# A helical minibinder against a Chlorella expressed protein

The starting design was a 78-residue, three-helix minibinder set against a largely helical target, an expressed protein from Chlorella (possibly one domain of it). All structures and binding effects here were computed, not measured, and may be mistaken.

Target sequence: MGFEIDENVLLKVSGVGAIAYCAFAAAAPREFHNTFMTSTAPLSAAAWRYHGTVGMMETKKDMLKVAGVGWLACAAQNAYNGYSKASLQANPTQPKEIATANAIGQAVLGSLCLMKGFDCC

Starting binder: ELMDALYDLMRAAMRALQRVLLEQAGGDPAAEQEINAQLQALQDFFEVQIFIFYYFFFDDDDDDLRRRFRRRFRRRRR

Co-folded model of the target and the binder:
Amino acid sequence: MGFEIDENVLLKVSGVGAIAYCAFAAAAPREFHNTFMTSTAPLSAAAWRYHGTVGMMETKKDMLKVAGVGWLACAAQNAYNGYSKASLQANPTQPKEIATANAIGQAVLGSLCLMKGFDCC
Amino acid sequence: ELMDALYDLMRAAMRALQRVLLEQAGGDPAAEQEINAQLQALQDFFEVQIFIFYYFFFDDDDDDLRRRFRRRFRRRRR
């Protein structure tokens, strides 16, 4: 039988993860950009503004849904950066193994958050 | 107080990224517009996640912080 992950644990991991990425960008912006921001994709801007309403975050389930969409958007952006013709700023020195590991982790975290947010199995 | 520090960290990260990315764009307005849109989306992501983290784990009974976040986030949606 599978494991059931606690909602509070997922929300804590999501928050700590986001803070860690934010600190990474502040401390090493060139490495952050080189790893995660080598192309343009407007899809996350509209989705984030639409789903970021405070009214959608009244319960832990709502917050899990918002966090899940956010992490999946990040994973999609990272996959796009790794496999598309990137923007004119594409960097051939991208640490693809690190970027891929982060995209996988973001996809797993986002999927778990959405599953708990919708009570899906 | 911690909330303000986390938002200041986020703003510092966004300014640092903007500086690096705009330098690499070399003054191309189309590239600059795309970079700014991407940074805005990233900033929205960080802001929401910081709110969720702080609300659930550092502000047990203070609904005032949630109301302040709603006001701040609404202004940014416009």

Binder helix 1 lay along the target from Ile19 to Met37. Helix 2 set aromatic side chains against a broad, mostly nonpolar surface, and helix 3 reached the target between Thr53 and Glu58.

Each step made several replacements in the parent sequence, the best binder so far. They were carried forward only where stated.

## Helices 1 and 2 on the nonpolar face

The first step changed leucine 17 to methionine, phenylalanine 53 to tryptophan and phenylalanine 73 to isoleucine. Their target contacts had included Met37, Val16 and Val54, respectively. Predicted affinity was essentially unchanged. Methionine traded target Met37 for His33, tryptophan lost Val16, and isoleucine only grazed Gly52.

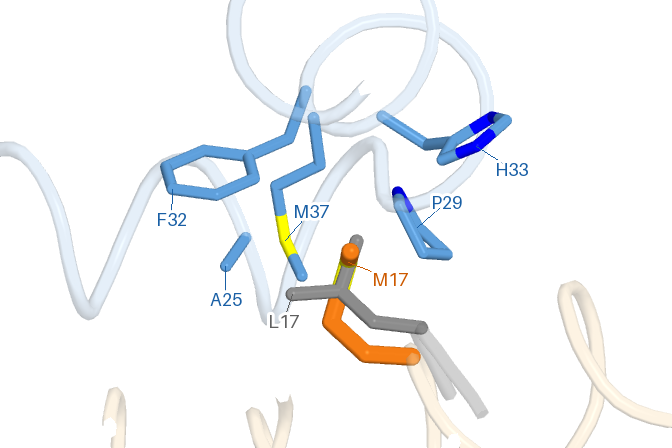
Leucine 17 to methionine, with the old side chain gray, the new one orange, and target residues including Phe32, His33 and Met37 blue. The close-ups each come from a single predicted structure, whose polar contacts are dashed; a bond that most other predictions lack is treated as absent in the text.

Next came leucine 42 to phenylalanine and phenylalanine 46 to proline. The leucine had touched target Phe32 and Met37, and the phenylalanine Tyr21 and Cys22. The pair was computed to be unfavorable. No reliable pose emerged, possibly because proline disrupted helix 2.

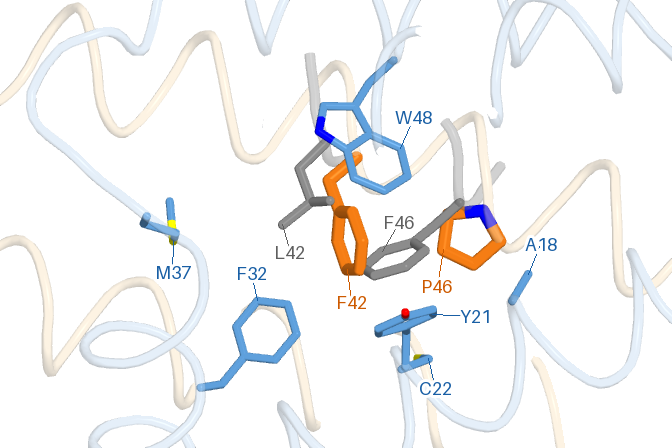
Leucine 42 to phenylalanine and phenylalanine 46 to proline, near target Tyr21, Cys22, Phe32 and Met37.

Valine 20 to glycine, phenylalanine 45 to glycine and phenylalanine 69 to lysine altered residues resting against target Pro29, Trp48 and Val54, respectively. The variant ranked lower and could not be placed confidently. Lost nonpolar packing and glycine's flexibility were plausible causes.

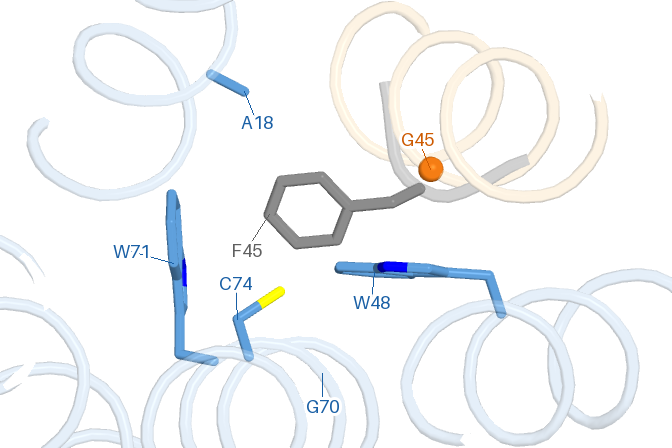
Phenylalanine 45 to glycine, near target Trp48, Gly70, Trp71 and Cys74.

Glutamine 38 to methionine accompanied alanine 41 to serine and phenylalanine 45 to tyrosine. The glutamine had skimmed the target's Met37 loop, the alanine had met Ser44 and Ala45, and the ring had nestled among Trp48, Gly70, Trp71 and Cys74. Predicted affinity decreased. The pose was uncertain, but new hydroxyl groups may have been costly to bury.

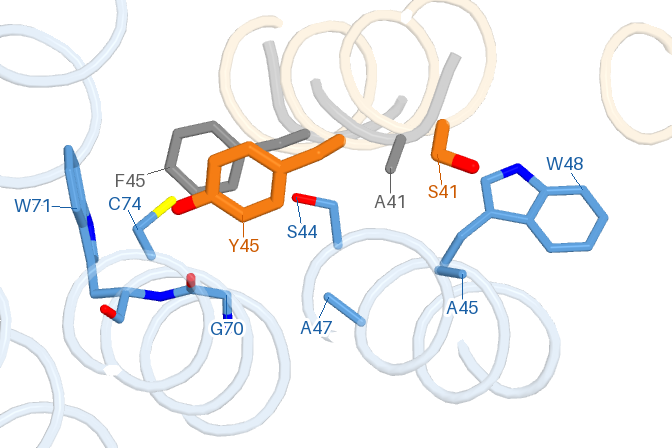
Phenylalanine 45 to tyrosine and alanine 41 to serine, near target Ala45, Trp48 and Trp71.

Valine 48 to tryptophan and phenylalanine 57 to glutamine replaced side chains touching target Met57 and Lys12, respectively. The design scored about level with the parent sequence. Tryptophan also reached target Met63, Val66 and Ala67, but binder Phe51 and Tyr55 lost contacts and glutamine hardly met the target, perhaps cancelling the gain.

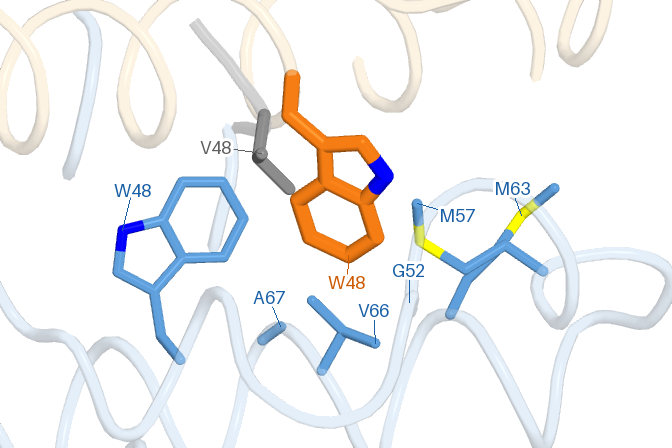
Valine 48 to tryptophan, near target Met57, Met63, Val66 and Ala67.

The following step combined phenylalanine 56 to methionine with phenylalanine 73 to isoleucine. The former had contacted target Leu11, Lys60 and Met63, the latter Val54. This design ranked higher and became the parent sequence. Methionine gave up target Met63 but added Asn8 and Lys12, while binder Ala41, Phe45 and Val48 gained packing. Isoleucine again made little contact, so a better fit by flexible methionine was plausible, though not tested alone.

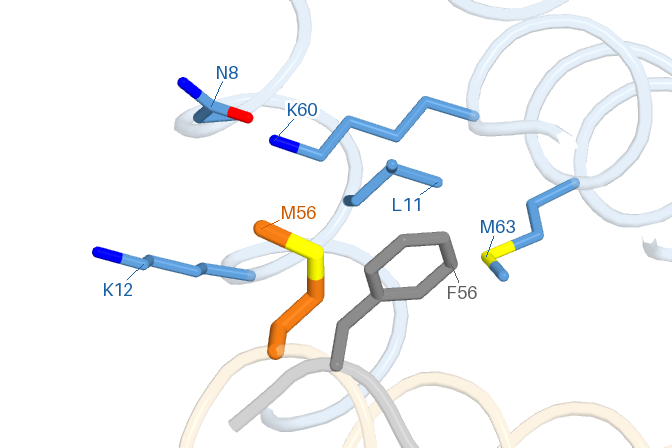
Phenylalanine 56 to methionine, near target Asn8, Leu11, Lys12 and Lys60.

Alanine 16 to tyrosine, leucine 39 to phenylalanine and glutamine 49 to tryptophan came together. The alanine had touched target Pro29, the leucine had grazed Met37, and the glutamine had hydrogen-bonded to Ser14. Predicted affinity decreased sharply, and no dependable pose remained. The larger rings probably crowded the interface.

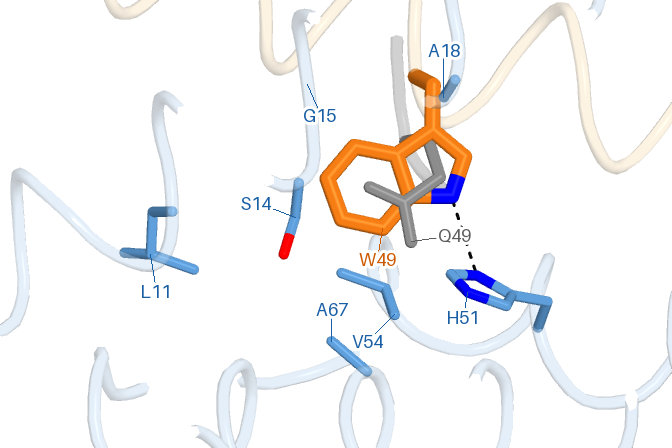
Glutamine 49 to tryptophan, near target Ser14, Gly15 and Ala18.

Glutamine 24 to serine was paired with phenylalanine 51 to isoleucine. The amide had hydrogen-bonded to target His33, and the ring had covered Met57 and Met63. The variant scored below the parent sequence. Neither new residue held a steady contact, suggesting insufficient reach.

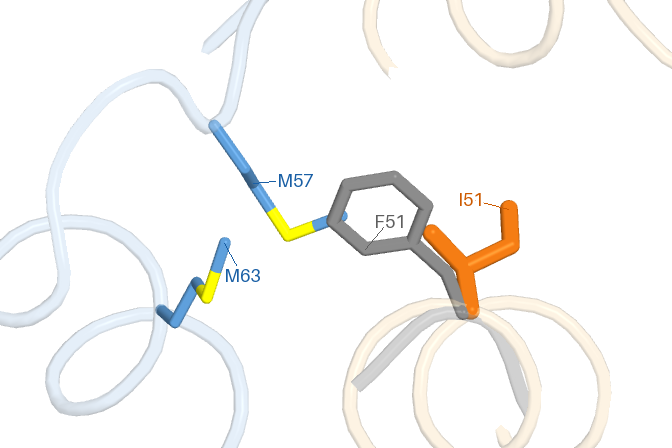
Phenylalanine 51 to isoleucine, near target Met57 and Met63.

## The charged rim and the target's first helix

Glutamine 40 to aspartate and arginine 77 to histidine changed residues lying against target Arg49 and Thr53, respectively. The pair was computed to be favorable and was carried forward. Neither new side chain made a steady contact, so the local picture did not explain the gain. Elsewhere, binder Arg66 formed a salt bridge with target Glu58, which may have helped.

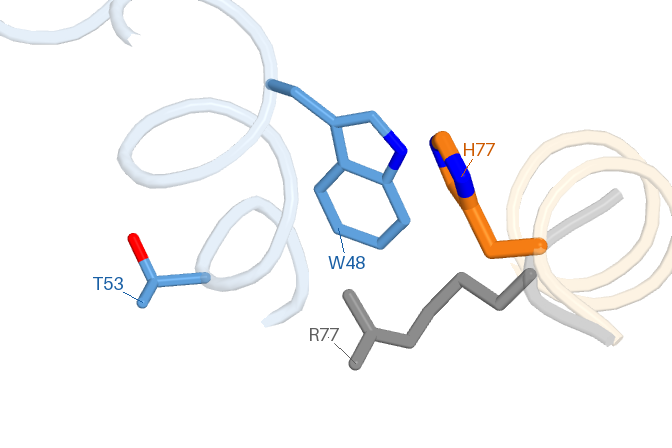
Arginine 77 to histidine, with target Trp48 and Thr53.

Leucine 6 to alanine and phenylalanine 57 to leucine followed. The original leucine had met target Ile19, and the ring Lys12 and Val16. These replacements were predicted to destabilize the complex greatly. Both positions lost contact, probably leaving nonpolar surface on the target's first helix uncovered.

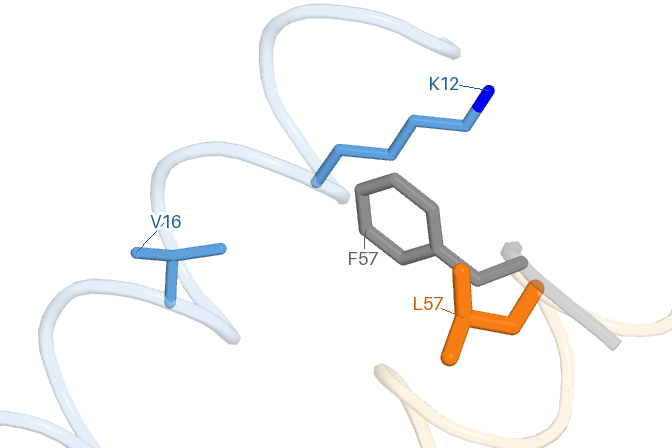
Phenylalanine 57 to leucine, near target Lys12 and Val16.

Another step tried glutamine 38 to histidine, at target Met37, with phenylalanine 57 to aspartate, at target Lys12 and Val16. It ranked lower. Histidine added target Thr40 and Trp48, and aspartate formed a salt bridge with Lys12. These gains apparently did not repay the packing lost at target Val16 and elsewhere.

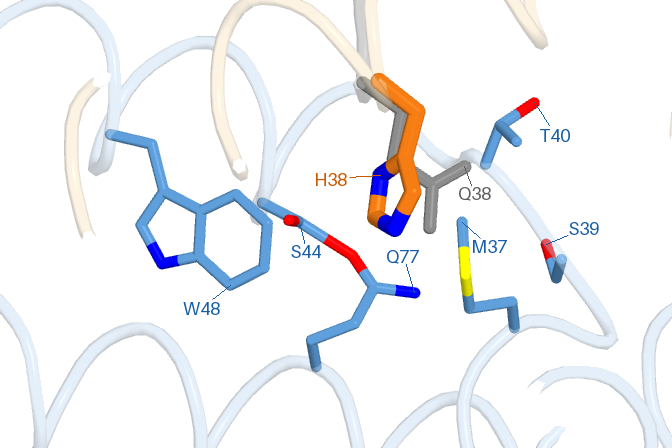
Glutamine 38 to histidine, near target Met37, Thr40 and Trp48.

Methionine 10 to tyrosine and phenylalanine 46 to methionine, both at target Cys22, were joined by methionine 56 to tryptophan, at target Leu11 and its neighbors. The design scored far below the parent sequence. Without a trustworthy pose, crowding by the new rings could only be suspected.

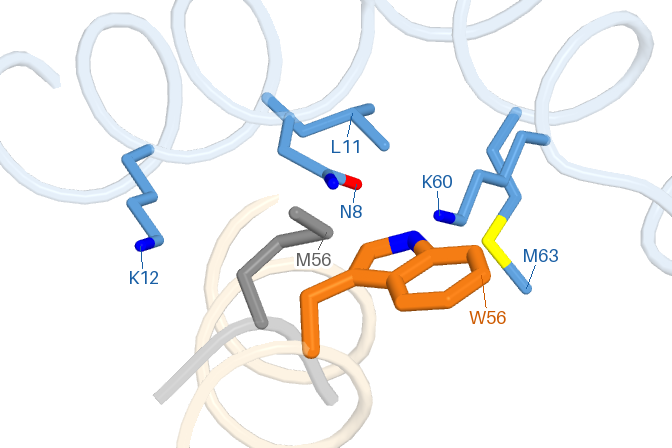
Methionine 56 to tryptophan, near target Asn8, Leu11, Lys12 and Lys60.

## Around the target's Met37 and Glu58 loops

Alanine 37 to glycine came with arginine 66 to isoleucine. The alanine had no steady partner, whereas the arginine had paired with target Glu58 and hydrogen-bonded to the backbone of Met57 and Glu58. The step was computed to be unfavorable. Isoleucine still touched target Glu58 but could not make those polar bonds, and glycine may have loosened helix 2.

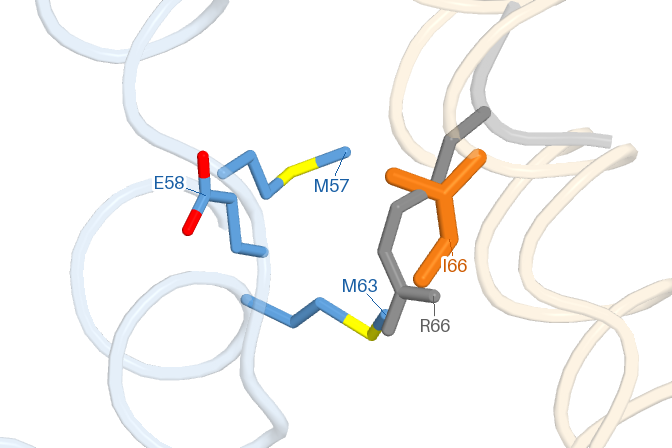
Arginine 66 to isoleucine, near target Met57 and Glu58.

The next replacements were glutamine 38 to aspartate, leucine 42 to tyrosine and phenylalanine 53 to threonine. The first two positions had touched target Met37, the third Gly15, Val16 and Ile19. Predicted affinity decreased. Aspartate made little contact, while tyrosine hydrogen-bonded to target Gln77 and threonine to the Gly15 backbone, perhaps a poor exchange for aromatic packing.

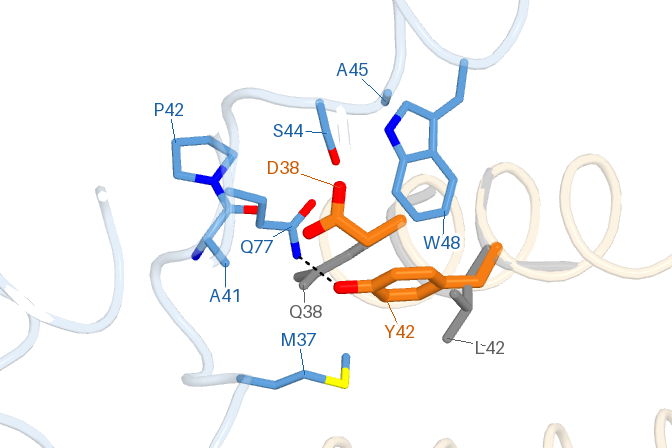
Glutamine 38 to aspartate and leucine 42 to tyrosine, near target Met37, Trp48 and Gln77.

Alanine 16 to glycine, glutamine 24 to glutamate and valine 48 to alanine were then combined. The alanine had met target Pro29, the glutamine His33, and the valine His51 and Val66. The ranking hardly moved. Glutamate kept the hydrogen bond to target His33, and the smaller residues' fading contacts may have been offset by binder Leu42 reaching target Trp48.

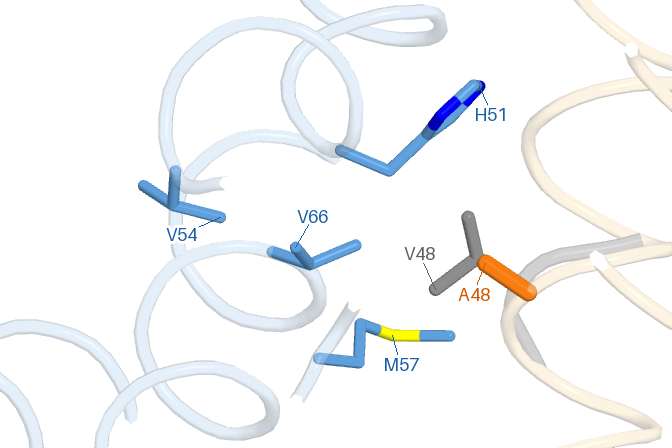
Valine 48 to alanine, near target His51, Met57 and Val66.

Leucine 21 to methionine accompanied isoleucine 73 to histidine and arginine 78 to glutamine. Only the leucine had held steady contacts, with target His33 and Met37. The set was predicted to stabilize the complex and entered the parent sequence. Methionine kept both partners, histidine settled against target Gly52, and glutamine stayed free. Binder Leu42 gained target Trp48 as binder Leu17 lost target Met37. The added packing may have helped, but no single replacement could be credited.

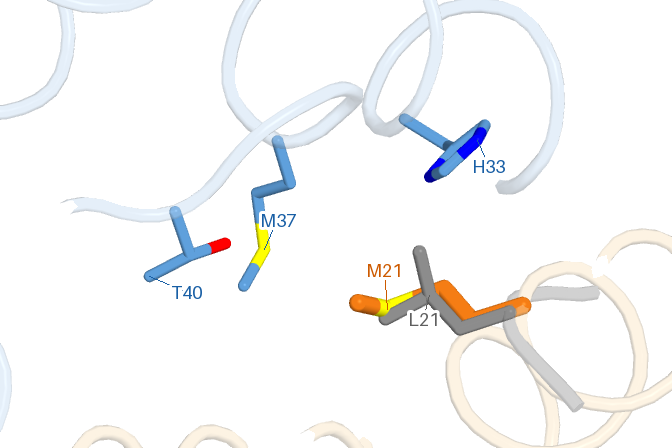
Leucine 21 to methionine, near target His33 and Met37.

Glutamine 24 to glutamate and glutamine 38 to glutamate replaced amides that had brushed target His33 and rested on Thr40, respectively. Predicted affinity stayed about the same. The first glutamate hydrogen-bonded to target His33 and the second touched Met37, suggesting that this edge tolerated negative charge.

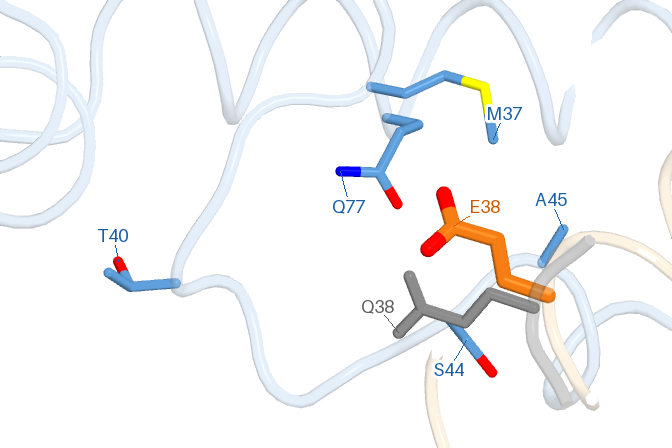
Glutamine 38 to glutamate, near target Met37 and Thr40.

## The whole interface

The best design ranked far higher than the start and had a confidently predicted interface. Its new residues were Met21, Asp40, Met56, His73, His77 and Gln78.

Final binder: ELMDALYDLMRAAMRALQRVMLEQAGGDPAAEQEINAQLDALQDFFEVQIFIFYYMFFDDDDDDLRRRFRRRHRRRHQ

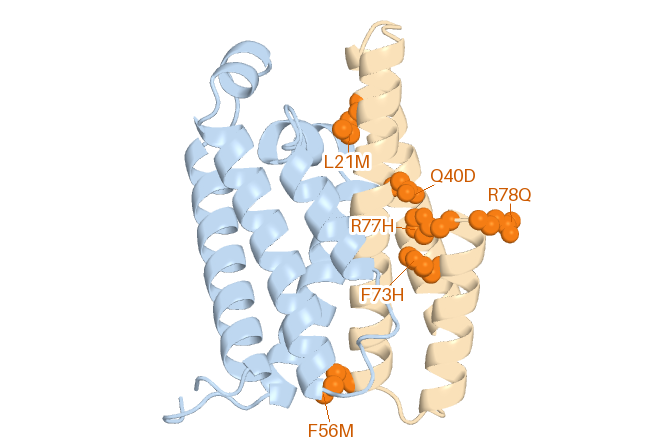
The final complex, with the target pale blue, the binder pale orange and side chains differing from the start as orange spheres.

The predictions favored a nonpolar core led by helix 2, with binder Phe45 against target Trp48 and Trp71, Phe46 against target Tyr21 and Cys22, Phe51 against target Met57 and Met63, and Phe53 and Phe57 around target Val16. Flexible binder Met56 fitted beside target Leu11. Helix 1 supplied aliphatic packing through Leu6, Met10, Leu17, Val20 and Met21, with small residues at 13 and 16.

The favored polar contacts joined binder Gln49 to target Ser14, Glu23 to target Arg30, Asp40 and Asp44 to target Arg49, and Arg66 and Arg70 to target Glu58. Binder positions 48 and 73 accepted varied side chains.

The predictions disfavored combinations that put proline or glycine in the aromatic core, shortened binder Leu6, Phe51 or Phe53, removed Arg66, or introduced bulky rings at 10, 16, 49 or 56. Because replacements always came in groups, each of these single-position preferences remained an inference.